The site is centred on an alanine at the end of a helix, with a run of glutamates just before it and a second helix alongside. It belongs to the low molecular weight phosphotyrosine protein phosphatase of Glossina, the tsetse fly, and the binder is a nanobody. All structures and effects on binding described here come from computed models of the complex, with nothing measured.

Target sequence: MAKKILMVCSGNGLCSSIAEAVMAEIIEEAGLSYYWEVDSAAVGGWNLNYSSDEGPLSLCTDNGVLFLKRARQMRLEDFERFNYIFGMNKEIVKDLKRMAPLNCKDRIQLLGDYGLAENESIIDGPYNENNNEDLKLVYQKCTIACDAFLTEYAAIVQEMYD

Starting nanobody: QVQLVESGGGLVQPGRSLRLSCAASGYISIALYAAWYRQAPGKQRELVASIKGDGSIKYADSVKGRFTISRDNGKNTVYLQMNSLKPEDTAVYYCNVRRKGYWGQGTQVTVSS

Predicted structure:
């Protein structure tokens, strides 16, 4: 049965949606789609339904255009549905651990702990969503973190099958 | 940021071998997806070989049995062993990490008498 990953950001739902899109692309490129599913959510958002009234978001990267949607609101059942729950900043991680059932708290981690230096580990920091360079930085951080997580997990699994 | 450094190209006689290397530096791993493409003069860039994180490997029909893609995850490096080279293999060879993602500058391989 596939492992399930949830990306969780603050209110506007954009940062976790970028992380979801990046992780999904890397999973598909790596041939790992049987092993992983990914989704995104937001917490504390007053305007999560706002994105349903807009067309698709887009982000111009050095390697093409990435099409995005804003993430849905986090639900309490998500804590038990997902094996890995990644907060996009430290405040989100603290909030998720406070909300989570006791047996689900160990699933909650900071996405930026993978592959990023400590002083760069906050992906969902202040950014201007209308500034392509700010969004490119979010995208780059997500790429580094998602790549590092999958690479680390793949190495562990390979050793187990020896 | 990300840098892909290709090496190992050159001029060789038909029937000889070359080994291309592509070392990735920066934040991107070659462990999940890496590929070699080539572009001959006047032709479109074509896939030569790819290797995915699940271990699956794909080769172009024209190189099967002669070329071998491999990688060393610890060195973040992907290789292309090219045996029994033919004049038709003459091209610039490009390293690629993530489809449509990161590309090297290319290394020339020329097979001629």
């Amino acid at each position: 049965m596939a492992k399930k990953i949830l990306m969780v950001c603050s209110g506007n739902g954009l940062c976790s949606s970028i992380a979801e899109a990046v992780m999904a692309e890397i999973i598909e490129e790596a041939g790992l789609s049987y092993y992983w599913e990914v989704d995104s959510a937001a917490v504390g958002g007053w305007n999560l339904n706002y994105s349903s009234d807009e067309g698709p978001l887009s982000l111009c990267t050095d390697n093409g255009v990435l099409f995005l949607k804003r993430a849905r609101q986090m639900r309490l059942e998500d804590f038990e549905r997902f094996n890995y729950i990644f907060g996009m900043n430290k405040e989100i991680v603290k909030d998720l651990k406070r909300m989570a059932p006791l047996n689900c708290k160990d699933r909650i981690q900071l996405l930026g702990d993978y592959g990023l230096a400590e002083n760069e580990s906050i992906i969902d920091g202040p950014y201007n969503e209308n500034n392509n360079e700010d969004l490119k930085l979010v995208y780059q951080k997500c790429t580094i973190a998602c790549d590092a997580f999958l690479t680390e997990y793949a190495a562990i699994v390979q050793e187990m099958y020896d | 940021q990300v840098q892909l450094v290709e090496s190992g190209g050159g001029l060789v006689q038909p029937g000889r071998s070359l080994r291309l290397s592509c070392a990735a530096s920066g934040y991107i791993s070659i462990a999940l997806y890496a590929a070699w493409y080539r572009q001959a003069p006047g032709k479109q860039r074509e896939l030569v070989a790819s290797i995915k994180g699940d271990g699956s490997i794909k080769y172009a029909d024209s190189v099967k049995g002669r070329f071998t893609i491999s990688r060393d995850n610890g060195k973040n490096t992907v290789y292309l062993q090219m045996n029994s080279l033919k004049p038709e293999d003459t091209a610039v060879y490009y390293c690629n990490v993530r489809r449509k993602g990161y590309w090297g500058q290319g290394t020339q391989v020329t097979v001629s008498s």

Residues are numbered sequentially along each chain, without an antibody numbering scheme. The alanine is the target's A30, which the binder approaches with CDR1 and CDR2 while CDR3 faces the glutamates. Each candidate carries binder mutations and is compared with the reference, the best design up to that point.

## Candidate 1: R98D

The binder's R98, in CDR3, forms salt bridges with the target's E25 and E29 and lies against its I26. With aspartate here, the modelled interaction gets much weaker. No reliable binding arrangement emerges, so new contacts cannot be described. A short, negative side chain presumably loses the salt bridges and is repelled by the glutamates.

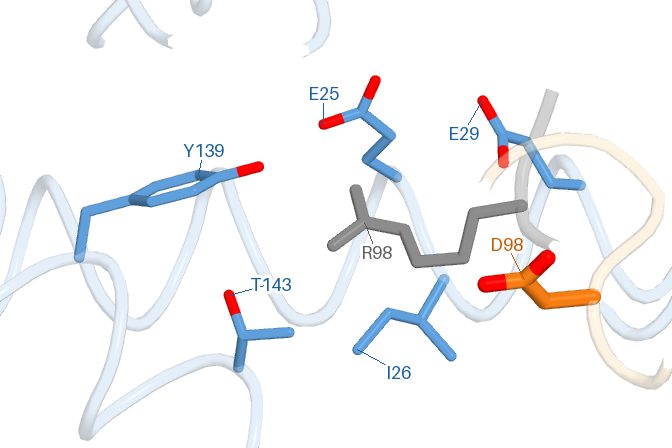
R98D is shown near the target's E25, I26 and E29, with the old side chain gray, the new one orange and target residues blue. These views use one predicted model apiece and draw its polar contacts as dashes; a bond that most other predictions lack is treated as absent in the text.

## Candidate 2: K52Y

In CDR2, K52 rests against the target's A30. The tyrosine variant is a poorer predicted binder, and its placement on the target is uncertain. A rigid ring may fit less easily than a flexible chain, and the mutation also removes a positive charge near an acidic surface.

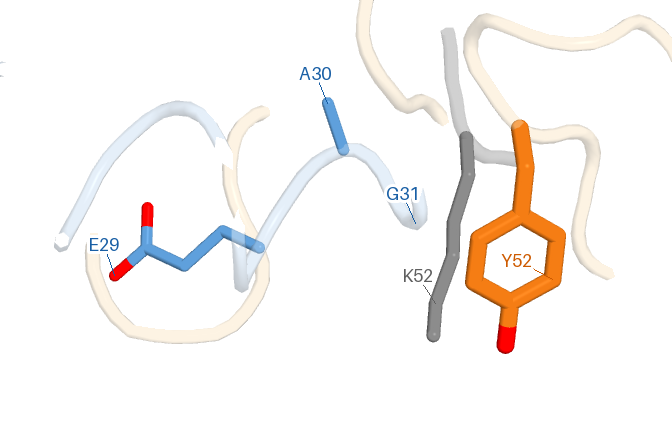
K52Y is shown with the target's E29, A30 and G31.

## Candidate 3: R98Y

Tyrosine now replaces the arginine that pairs with the target's E25 and E29 and touches I26. This candidate comes out far behind in the prediction, with no dependable model of the complex. Tyrosine offers bulk and a hydroxyl but no charge, so avoiding repulsion is apparently not enough at this position.

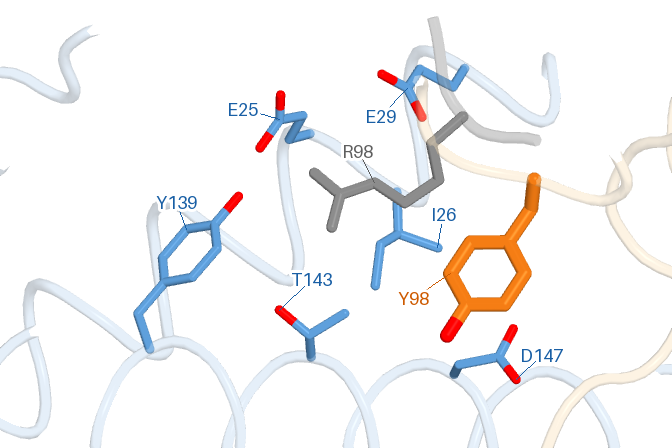
R98Y is shown with target residues including E25, I26, E29 and Y139.

## Candidate 4: L32W+G101S

The binder's L32, in CDR1, nestles among the target's A30, D147 and L150, while G101 in CDR3 only grazes the target's N63. The predicted effect is negative, and the nanobody finds no settled position. Tryptophan may be too large for the space between the helices, but the loss of glycine's flexibility could also contribute.

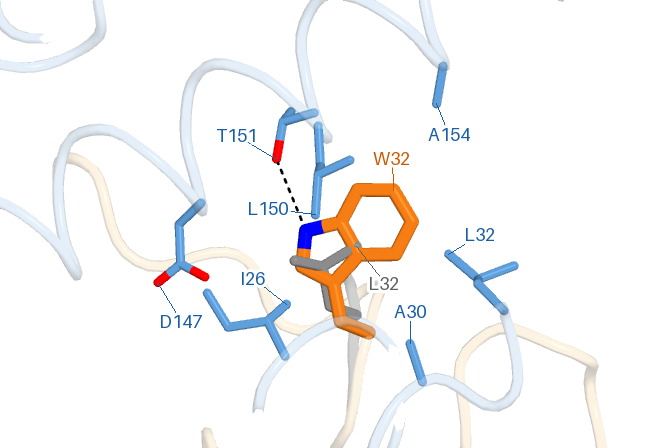
The binder's L32W is shown with target residues including A30, D147 and L150.

## Candidate 5: L32T+R98K

These mutations alter the leucine touching the target's A30, D147 and L150 and the arginine bridging E25 and E29. The result is a much poorer predicted binder whose docking is unresolved. Threonine offers less nonpolar surface than leucine, and lysine keeps the charge but lacks arginine's broad, forked hydrogen-bonding group. Either change could be responsible.

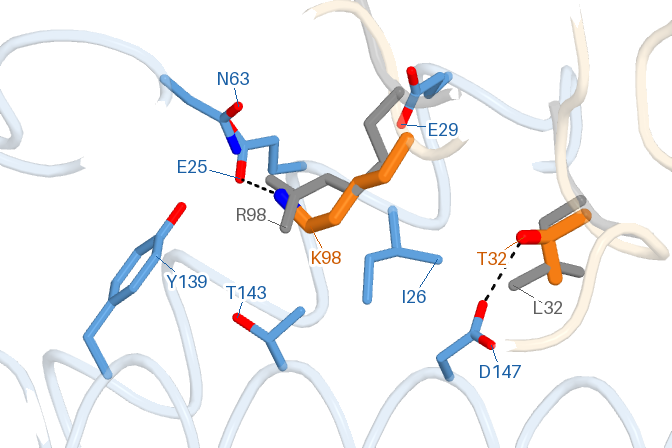
The binder's L32T+R98K is shown with target residues including E25, I26, E29 and D147.

## Candidate 6: Y27S+D54I

Y27 in CDR1 leans on the target's I144. D54 in CDR2 makes a backbone-to-backbone hydrogen bond with the target's A30 and touches G31. The modelled interaction gets weaker, and no trustworthy geometry is obtained. Serine gives up an aromatic surface and branched isoleucine may strain the CDR2 turn, though their effects cannot be separated.

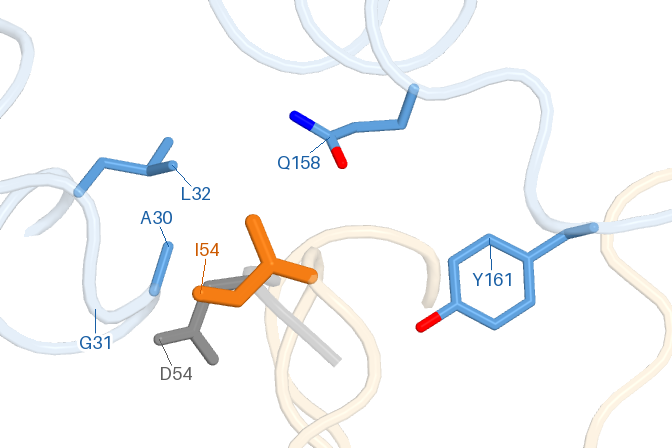
D54I is shown with target residues including A30, G31 and L32.

## Candidate 7: R99T

R99 in CDR3 forms a salt bridge with the target's E28 and contacts E29. With threonine, predicted binding is essentially unchanged, and the starting design remains the reference. T99 hydrogen-bonds to E29 through both backbone and side chain, which plausibly offsets the lost salt bridge. This arginine appears more replaceable than its neighbour R98.

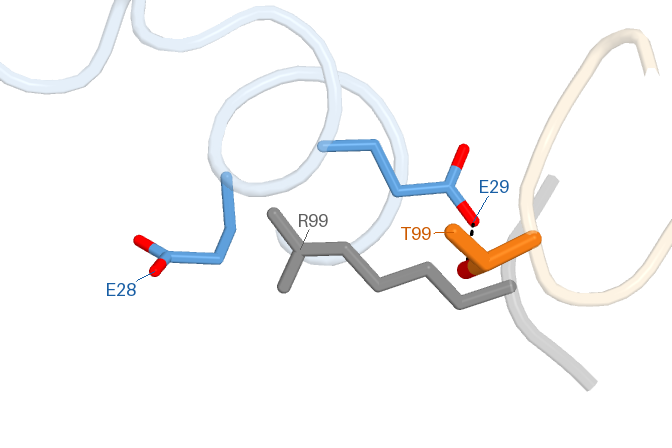
R99T is shown with the target's E28 and E29.

## Candidate 8: G53L+G101V

The binder's G53 shares a backbone hydrogen bond with the target's A30, and G101 brushes N63. Replacing both comes out behind in the prediction and leaves the binding mode unclear. Glycine permits tight turns and close backbone approach, so leucine might crowd A30, but valine could equally disturb CDR3.

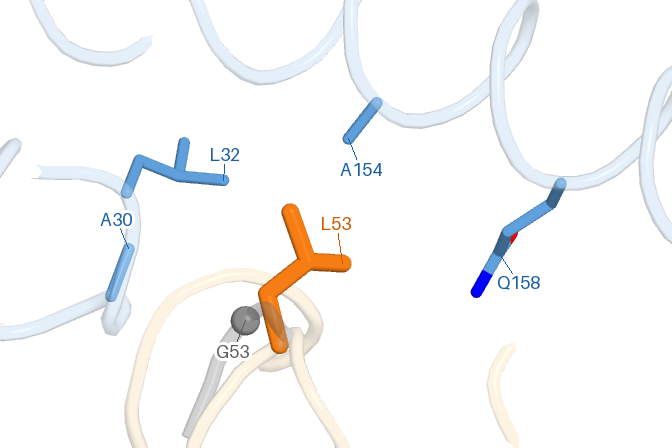
G53L is shown with the target's A30, L32, A154 and Q158.

## Candidate 9: Y27W

Tryptophan replaces the tyrosine that touches the target's I144. The modelled interaction gets much stronger, and this candidate becomes the reference. W27 keeps the I144 contact and extends to T143 and D147. Its larger ring system probably covers more of the helix face, including the nonpolar parts of polar side chains.

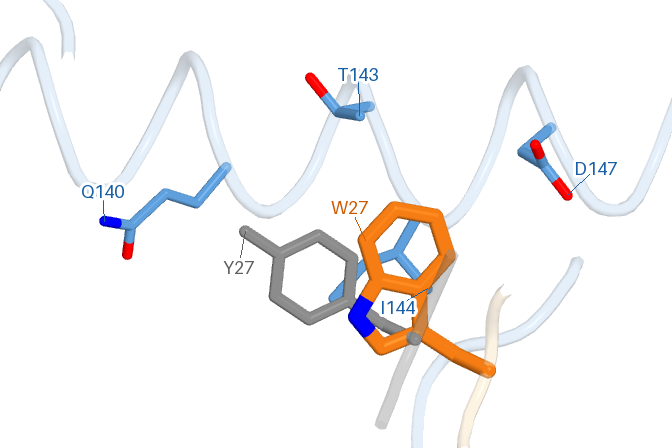
Y27W is shown with the target's Q140, T143, I144 and D147.

## Candidate 10: D54A

On the W27 background, D54 still bonds to the backbone of the target's A30 and touches G31. The predicted effect of alanine is negative. A54 retains both contacts, but the binder's Y33 loses its contact with the target's E29, and R99 loses a backbone hydrogen bond to that glutamate. Aspartate may help position the loops, although the local contacts do not explain the decline.

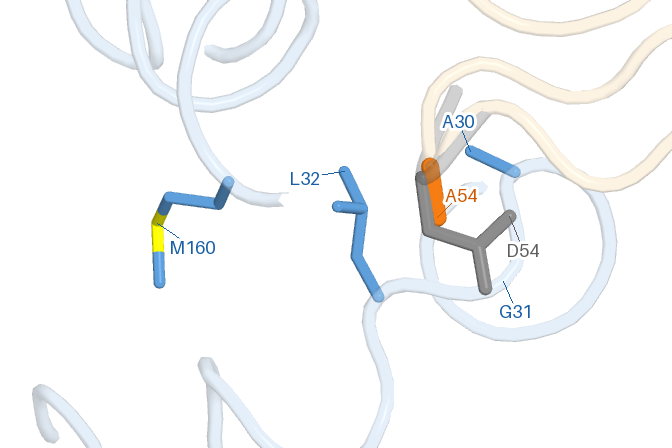
D54A is shown with target residues including A30, G31 and L32.

## Candidate 11: K52R+R99K

In the reference, K52 contacts the target's A30, while R99 touches E29 and hydrogen-bonds to it through the backbone. The double mutant comes out ahead in the prediction, and both mutations are carried forward. R52 keeps the A30 contact and adds hydrogen bonds to the backbone of E28 and E29, whereas K99 simply rests against E29. Arginine suits the carbonyls exposed at a helix end, a plausible source of the gain, but neither mutation is tested alone.

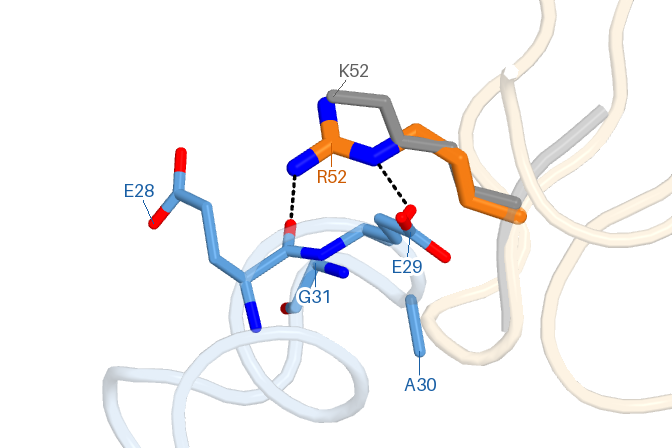
K52R is shown with the target's E28, E29, A30 and G31.

## Candidate 12: S29H

The binder's S29, in CDR1, has a backbone hydrogen bond to the target's D147 and both touches and hydrogen-bonds to T151. Histidine gives a better predicted binder, which becomes the reference. H29 keeps the backbone bond, trades the T151 hydrogen bond for one to D147, and lies against both residues. The ring likely helps by combining a polar partner for the carboxylate with a broader contact surface.

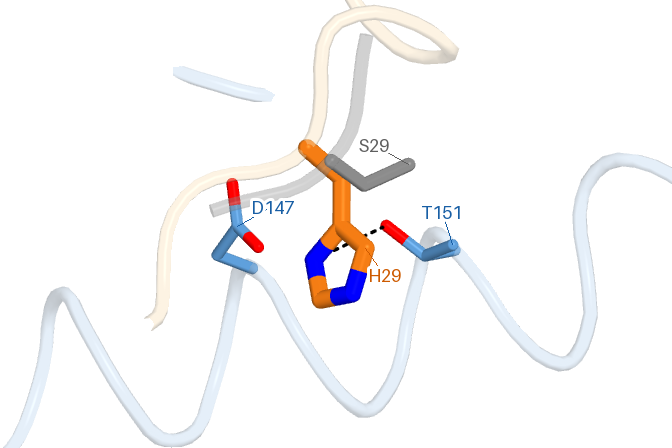
S29H is shown with the target's D147 and T151.

## Candidate 13: K58E

K58 in CDR2 has no persistent contact with the target. Reversing its charge leaves the modelled interaction about the same, and the mutation is not kept. E58 also stays clear of the target, which suggests that charge matters little this far from the acidic patch.

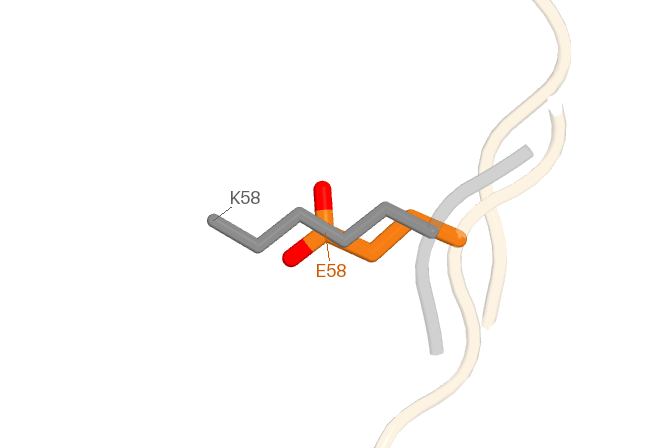
K58E is shown with no target residue near enough to draw.

## Candidate 14: H29S+D54E

The binder's H29, hydrogen-bonded to the target's D147 and touching T151, returns to serine, while D54, beside A30 and G31, is lengthened. This candidate falls far behind in the prediction. S29 only touches T151, with no hydrogen bonds to D147, and E54 keeps the contacts of aspartate. Losing histidine probably accounts for some of the drop, given candidate 12, but glutamate may add to it.

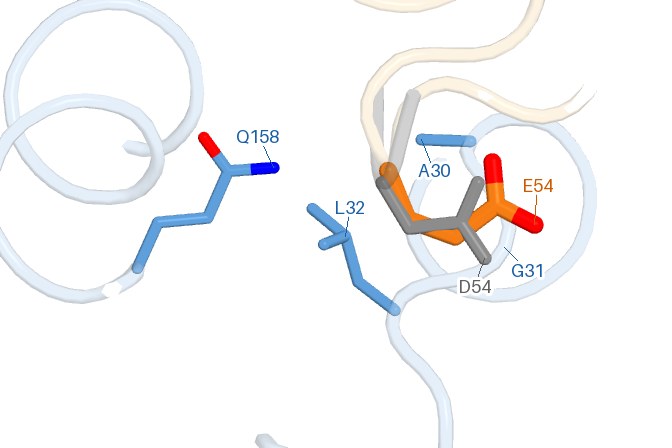
D54E is shown with the target's A30, G31, L32 and Q158.

## Candidate 15: Y33R

Y33 in CDR1 lies against the target's E29. The predicted effect of arginine is neutral, so the reference stands. R33 touches E29 without forming a salt bridge, and the binder's K100 gains a contact with the target's N63. Placing opposite charges near each other is apparently not sufficient for a gain.

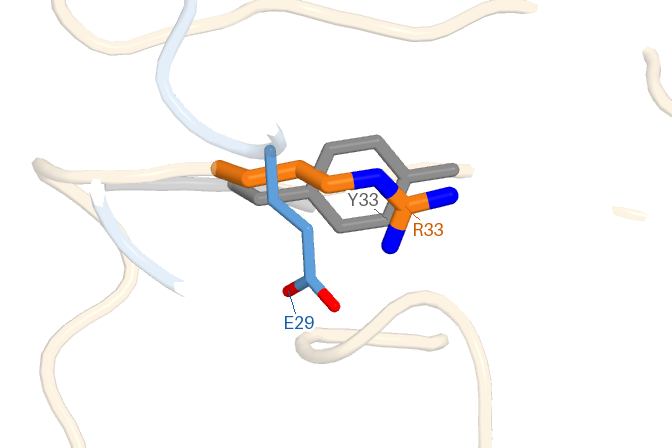
Y33R is shown with the target's E29.

## The resulting design

The best design is candidate 12, which carries Y27W+S29H+K52R+R99K. It is a far better predicted binder than the starting nanobody, and its interface is modelled with confidence. In this model R52 touches the target's A30 and G31, without the hydrogen bonds seen in candidate 11, so those bonds are a tentative explanation.

Final sequence: QVQLVESGGGLVQPGRSLRLSCAASGWIHIALYAAWYRQAPGKQRELVASIRGDGSIKYADSVKGRFTISRDNGKNTVYLQMNSLKPEDTAVYYCNVRKKGYWGQGTQVTVSS

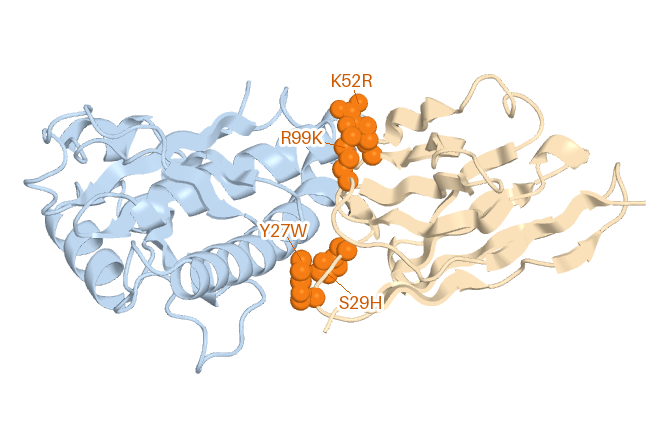
The whole final complex is shown with the target pale blue, the binder pale orange and the side chains that differ from the start as orange spheres.

## What the target asks of a binder

Along the target helix bearing T143, I144, D147 and T151, the predictions favor rings: tryptophan at binder position 27 for broad coverage and histidine at 29 to engage D147. At the target's E25 and E29 they favor arginine at 98, where every candidate with a replacement fares far worse.

Around the target's A30, they favor keeping the binder's L32 and the backbone-bonding G53 and D54, although L32 and G53 are changed only alongside other mutations. Position 52 appears to suit a long, positive side chain, with arginine preferred when paired with K99. Positions 33, 58 and 99 tolerate the substitutions tried.

The predictions argue against an acidic or aromatic residue at 98, tyrosine at 52, alanine at 54 and a return to serine at 29. Added bulk at 32, 53 or 101 also calls for caution.